A minibinder for a RES family NAD+ phosphorylase

A tryptophan on a strand is the landmark of this site, with a glycine-rich loop and a proline-bearing helical patch nearby. The target is a RES family NAD+ phosphorylase from Gemmatimonadota, possibly one domain of it, and the binder is a helical protein of 66 residues. All structures and binding effects here come from a structure prediction model, not from experiments.

Target sequence: MSKLKLWRVFPWDAQARAGAEFSPGFKPVGQGVGRFDIPELTPVWYFAESPAHAVAEVIQGLRNQSLEDADLVRFGRRLAIVPVTVTVGRGRHARRLPDLCDPAELASRSVRPDALATFDFAQTQAIARDLFDAGCLGFRWWSALGGDWHATILCDTRCKGVLSFGTPEALTVKSESVAEAAARLAIRIA

Starting binder: KLSLNEVAAQFLAAVEQHVAQNPGFLPGYKGSLEKFRAAVDPNDPDYEELIRQFEELFEKYEKLVQ

Co-folded model of the target and the binder:
Amino acid sequence: MSKLKLWRVFPWDAQARAGAEFSPGFKPVGQGVGRFDIPELTPVWYFAESPAHAVAEVIQGLRNQSLEDADLVRFGRRLAIVPVTVTVGRGRHARRLPDLCDPAELASRSVRPDALATFDFAQTQAIARDLFDAGCLGFRWWSALGGDWHATILCDTRCKGVLSFGTPEALTVKSESVAEAAARLAIRIA
Amino acid sequence: KLSLNEVAAQFLAAVEQHVAQNPGFLPGYKGSLEKFRAAVDPNDPDYEELIRQFEELFEKYEKLVQ
């Protein structure tokens, strides 16, 4: 088995019971707006390979603007970052996690990297659907925010026993991950 | 079904599109560009043109980081 350390940013209530809303292991039922969201088929998780990338995905709407602590709130809750351990087994294909950042994987699966990169989310959602229909646990892909940032996208209904969430940490404008994400996106810290 | 050279060309197109929107993203693609360039098959008739296109992006990278 392989273990990946990834990061997620989420609205956090430190008093929430495990699995409840505003806890790290809660996945809201699909909103249908994400690049790989297929709400009629399965909810998906989006995990980042670095804390700064996880923050950047959440604050990207403030590009060319300023960021203050009040902007690190969602649904009346402070945003927190949490490390996530993803356990990837060797057995059944349901635990397979193709690396779509690898040219050989793209070629063998006939997945076009330009189709994955488009802002036409109907195309990117169709590719995700094909991979999930093939029985994959999820896939790894580069972020539209930058090619050195990679996301791991996981099919929620296949994540039983796969995810282990660590201790959340509340985010402020003084957080190193926030400062790094803001600098990368040209967001001023207020 | 897709050749490595088709995949490399499509990756170049994606990077050029994103960098055109924000040139500051180019340094983040350096490692991926090297990986996809290394995958280009020298026996494919498109080899010389693809390598030239990768080299143009690497030259842009060098100017940006200087």

Each candidate is made from and compared with the parent, the leading design at that point. All edits are in the binder. Its residues number below 100, and the target's number above 100 unless stated.

Problem. What does p.Tyr29Phe, in helix 2, do?

Solution. It is predicted to strengthen binding, and this candidate becomes the parent. Tyrosine lies against target Trp142 and Gly147, whereas phenylalanine settles along the loop from Ala144 to Gly147. Losing the hydroxyl probably suits this largely nonpolar surface.

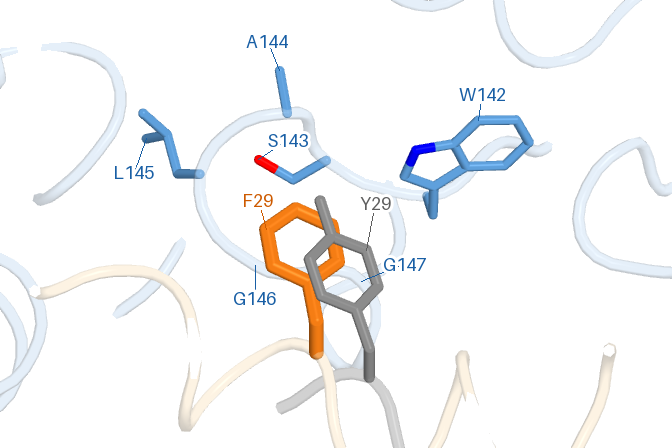
Position 29 in p.Tyr29Phe, near Trp142 and Ala144 to Gly147, with the old side chain gray, the new one orange and target residues blue. Throughout, dashed lines are the polar contacts of just the one model drawn; the discussion ignores those that don't recur across predictions.

Problem. How does p.Gln10Phe in helix 1 fare alongside p.Pro27Leu and p.Ser32Lys in helix 2?

Solution. The candidate is more likely to bind, by the model, and all three edits carry forward. Ser32 meets only target Gly147, but lysine reaches Cys101, Trp142 and His150, hydrogen bonding to His150 and the Gly147 backbone. Position 10 keeps its neighbours, and position 27 stays clear of the target. Lysine looks the likeliest contributor, though it is not isolated here.

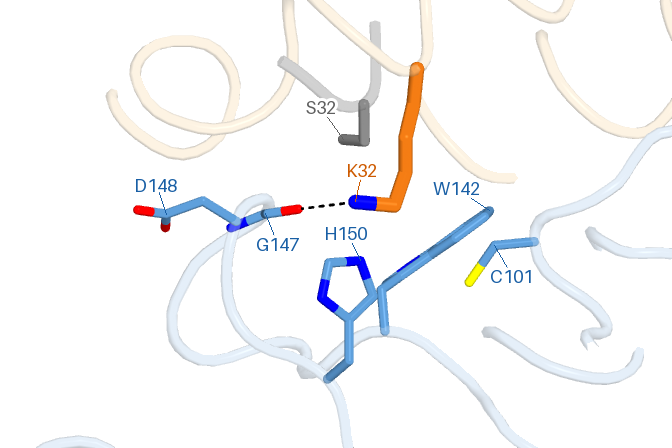
The p.Ser32Lys edit with target Cys101, Trp142, Gly147 and His150.

Problem. What follows from p.Leu4Lys in helix 1 with p.Lys32Asp and p.Phe36Ala in helix 2?

Solution. Predicted binding weakens sharply. Position 4 leaves target Pro103, short Asp32 loses lysine's hydrogen bonds, and Ala36 gives up Cys101, Pro103 and Leu106. Lost nonpolar cover and lost polar contacts may both matter.

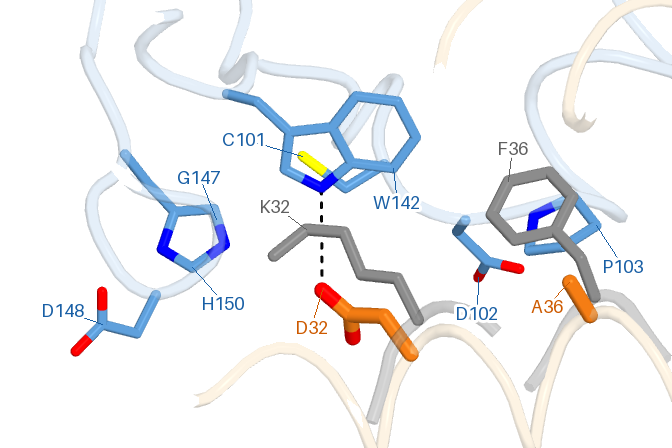
The p.Lys32Asp and p.Phe36Ala edits with target Cys101, Pro103, Trp142 and His150.

Problem. How do p.Gln21Ile, at the end of helix 1, p.Lys32Gln and p.Phe36Leu fare?

Solution. By the model, binding becomes much less likely. Ile21 still meets target Phe119, but Gln32 trades lysine's network for a hydrogen bond to the Cys101 backbone, and Leu36 retains only Pro103. Both helix 2 replacements may be too small, though the blame cannot be divided.

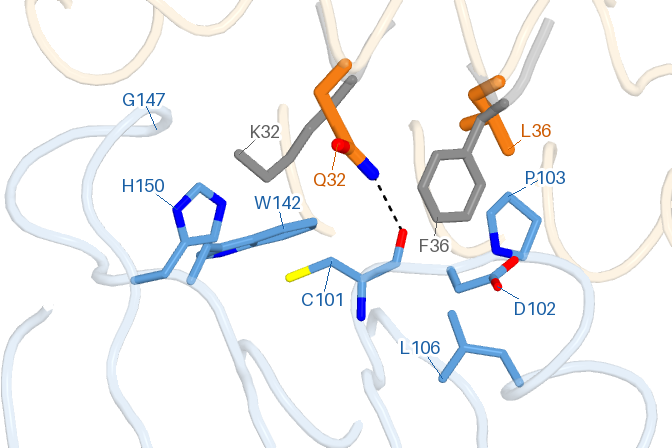
The p.Lys32Gln and p.Phe36Leu edits with target Cys101, Pro103, Leu106 and Trp142.

Problem. What does p.Lys1Tyr do at the binder's N-terminus?

Solution. Predicted binding is essentially unchanged, so the parent stays. Lysine only skims target Ala107, Ser108 and Ser110. Tyr1 hydrogen bonds to Ser110 through its backbone, an interaction that needs no particular side chain.

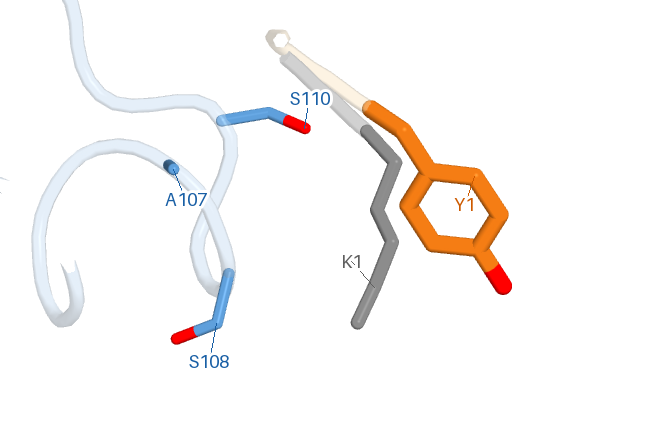
The p.Lys1Tyr edit with target Ala107, Ser108 and Ser110.

Problem. What is the effect of p.Phe29Ser?

Solution. The model finds binding about as likely, and Phe29 is kept. Serine replaces ring contacts at target Trp142 and Gly147 with a hydrogen bond to the Gly147 backbone. Binder Asn22 and Phe25 also gain hydrogen bonds to that loop, which may compensate.

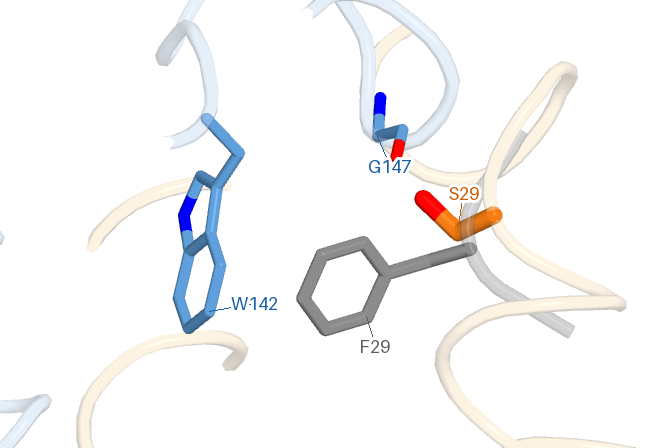
The p.Phe29Ser edit with target Trp142 and Gly147.

Problem. How do p.Leu4Pro and p.His18Lys, both in helix 1, fare with p.Phe36Leu?

Solution. They are predicted to weaken binding greatly. Pro4 loses target Pro103, and Leu36 again misses Cys101 and Leu106. Lys18 swaps histidine's hydrogen bond to Trp142 for one to the Ala117 backbone, and brings a positive charge near the target's Arg35. Repulsion may add to the thinner packing.

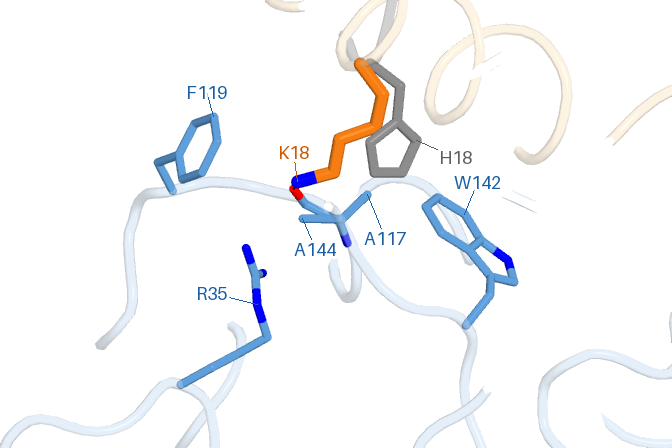
The p.His18Lys edit with target Arg35, Ala117, Trp142 and Ala144.

Problem. What does p.Lys32Glu do?

Solution. Binding is less likely, by the model. Glutamate touches and hydrogen bonds to target Trp142 but loses Cys101, Gly147 and His150, while binder His18 parts from Trp142. This lone edit supports lysine's importance, plausibly because its long arm can donate a hydrogen bond to a backbone carbonyl, as a carboxylate cannot.

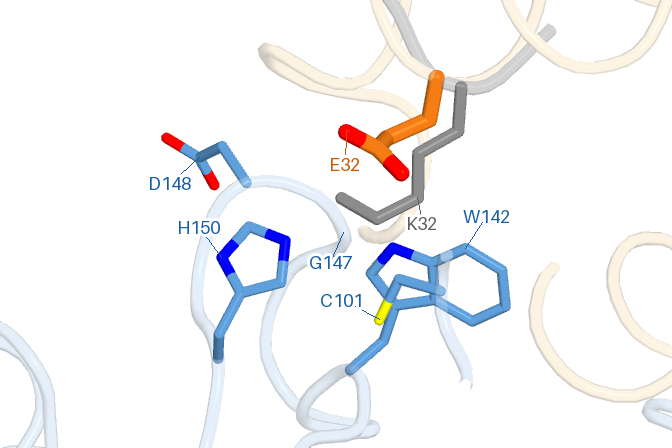
The p.Lys32Glu edit with target Trp142, Gly147 and His150.

Problem. What comes of p.Gln17Asp, p.Ala39Gln and p.Tyr47Phe, one in each helix?

Solution. The prediction is much weaker binding. Asp17 loses glutamine's hydrogen bond to the target Asp114 backbone, perhaps being too short and too acidic. Gln39 merely grazes Pro103, where alanine sits snugly. Position 47 is off the interface either way.

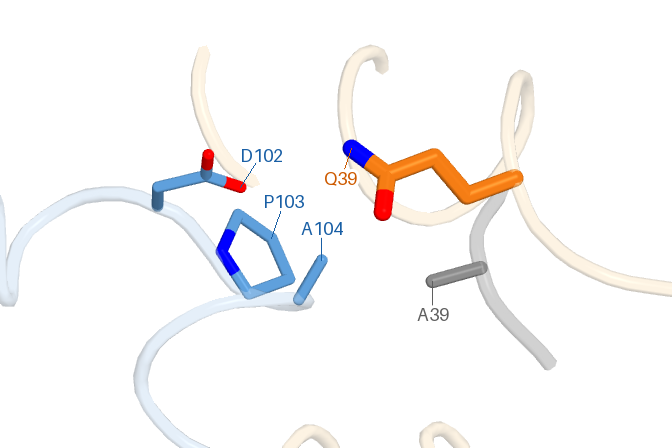
The p.Ala39Gln edit with target Asp102, Pro103 and Ala104.

Problem. How does p.Phe11Tyr in helix 1 fare with p.Phe29Trp and p.Lys35Glu in helix 2?

Solution. This candidate is far less likely to bind, by the model. Tyr11 keeps target Trp142 and adds Pro113, but bulky Trp29 only brushes Gly147. Glu35 loses lysine's contact with Asp102, possibly through repulsion, and binder Lys32 loses much of its network.

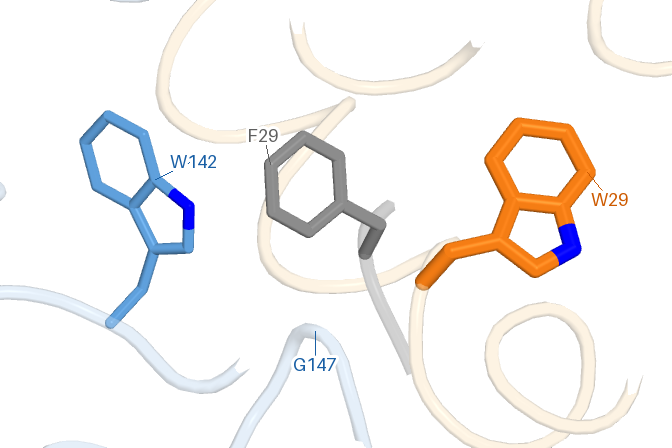
The p.Phe29Trp edit with target Trp142 and Gly147.

Problem. What happens with p.Phe29Tyr?

Solution. It is predicted to weaken binding. In this parent phenylalanine touches target Trp142 and Gly147, and tyrosine keeps only Gly147. Since serine is tolerated, the difficulty seems to be a hydroxyl at the tip of a ring, rather than polarity itself.

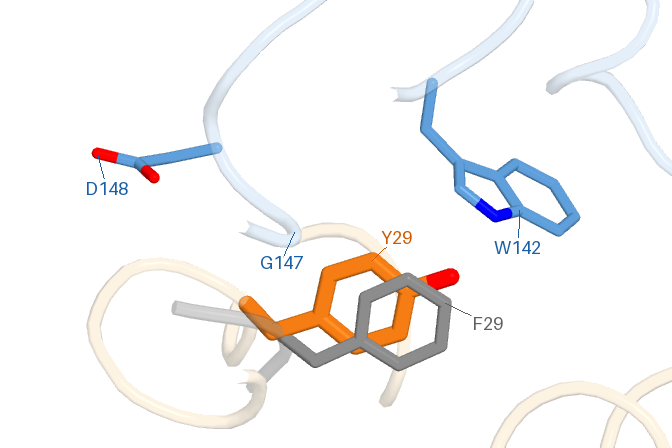
The p.Phe29Tyr edit with target Trp142, Gly147 and Asp148.

Problem. What does p.Ala39Leu do?

Solution. Modelled binding holds about level, and alanine stays. Both side chains rest on target Pro103, so the extra bulk apparently finds nothing more to cover.

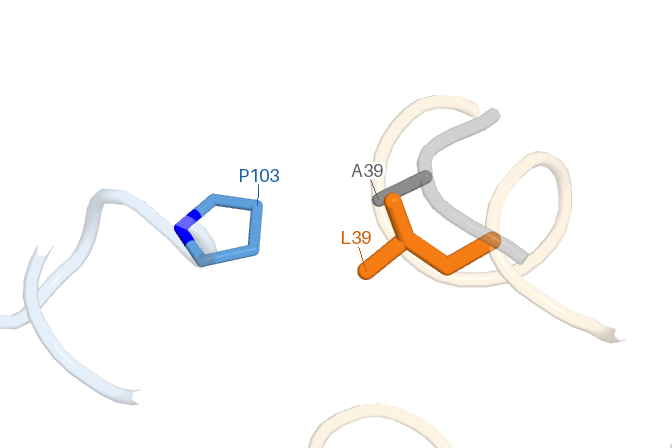
The p.Ala39Leu edit with target Pro103.

Problem. What follows from p.Ser3Val in the opening loop, p.Val7His in helix 1 and p.Lys35Glu?

Solution. Binding is far less likely, by the model, which cannot place the binder reliably. New contacts are therefore unknown. In the parent, Ser3 is peripheral, while Val7 nestles among target Pro103, Leu106 and Ala107. A larger, polar histidine may fit badly there, and Glu35 may again clash in charge with Asp102.

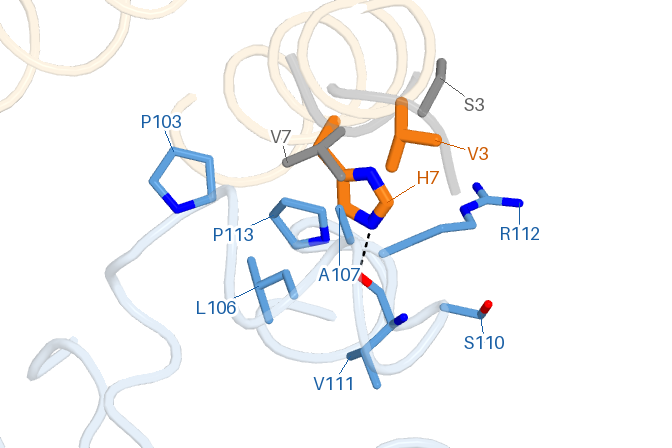
The p.Val7His and p.Ser3Val edits with target Pro103, Leu106 and Ala107.

Problem. How do p.Gln21Glu, p.Gly28Leu in helix 2 and p.Lys35Gln fare?

Solution. A large loss of binding is predicted. Glu21 leaves target Phe119, and the backbone hydrogen bond at position 28 shifts from Asp148 to Gly147. Gln35 keeps Pro103 but exchanges Asp102 for a hydrogen bond to the Cys101 backbone. No single edit can be blamed.

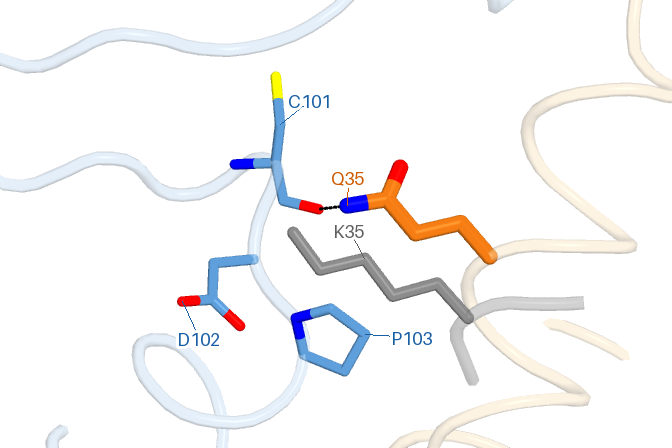
The p.Lys35Gln edit with target Cys101, Asp102 and Pro103.

Problem. What is the effect of p.Phe10Ala?

Solution. The model sees little difference, and the parent stands. Alanine meets target Arg112, Pro113 and Asp114 just as phenylalanine does. The ring seems dispensable, which points further to Lys32 as the source of the earlier gain.

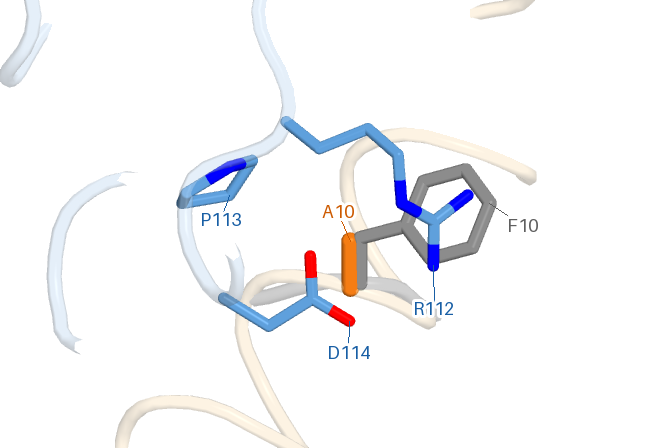
The p.Phe10Ala edit with target Arg112, Pro113 and Asp114.

Problem. What comes of p.Lys1Met, p.Phe10Gln and p.Gly28Ala?

Solution. Together they are predicted to weaken binding. Met1 gains contact with target Ser108 and Ser110, and Gln10 keeps the same neighbours. Ala28 touches Asp148 but loses glycine's backbone hydrogen bond to it. As positions 1 and 10 tolerate other changes, position 28 is the main suspect.

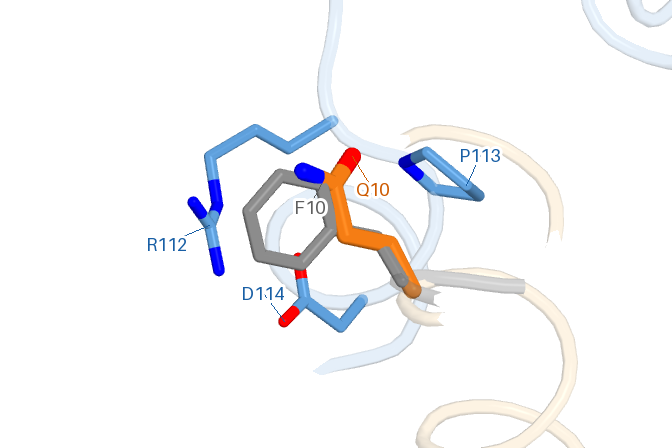
The p.Phe10Gln edit with target Arg112, Pro113 and Asp114.

Problem. How do p.Leu2Phe in the opening loop, p.Leu4Trp and p.Phe29Leu fare?

Solution. The model makes binding much less likely. Phe2 spreads over target Ser110 to Arg112 but loses the backbone hydrogen bond to Ala107. Trp4 adds Ala104 to Pro103, while Leu29 loses Trp142. These mixed changes do not clearly explain so large a drop.

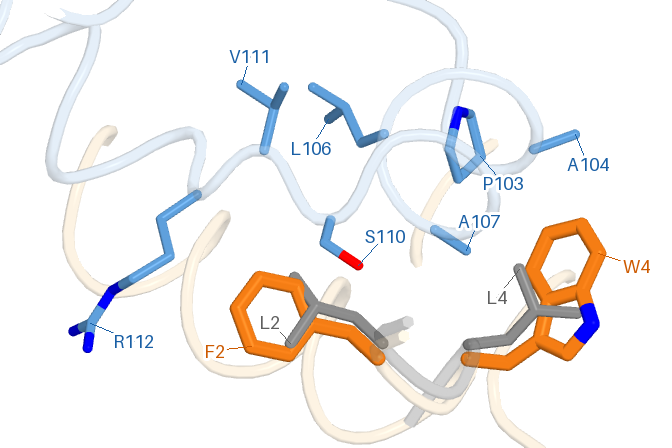
The p.Leu2Phe and p.Leu4Trp edits with target Pro103, Ala104, Ala107 and Ser110 to Arg112.

The best design carries p.Gln10Phe, p.Pro27Leu, p.Tyr29Phe and p.Ser32Lys. By the model it is far more likely to bind than the start, and its interface is predicted with confidence.

Final binder: KLSLNEVAAFFLAAVEQHVAQNPGFLLGFKGKLEKFRAAVDPNDPDYEELIRQFEELFEKYEKLVQ

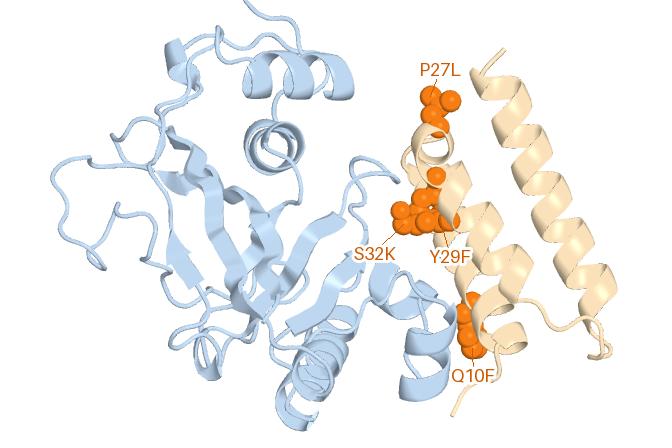
The final complex, with the target pale blue, the binder pale orange and side chains that differ from the start as orange spheres.

Around target Trp142, the predictions favor lysine at binder position 32, reaching His150 and the Gly147 backbone. At 29 they prefer phenylalanine to tyrosine, though serine does about as well. Phe11, His18 and Phe25 complete the surroundings of the tryptophan, and Gly28 appears useful for meeting the Asp148 backbone.

On the target's Pro103 and Leu106 patch, they favor keeping nonpolar Leu4, Val7 and Phe36, with Lys35 beside Asp102. Further along, they favor Gln17 at the Asp114 backbone. Support for these positions comes from combined edits and is less certain. Positions 1, 10 and 39 accept the single changes tried.

The predictions argue against an acid at 32 and, more tentatively, against acids at 17 and 35, a positive charge at 18, any side chain at 28 and anything smaller than phenylalanine at 36.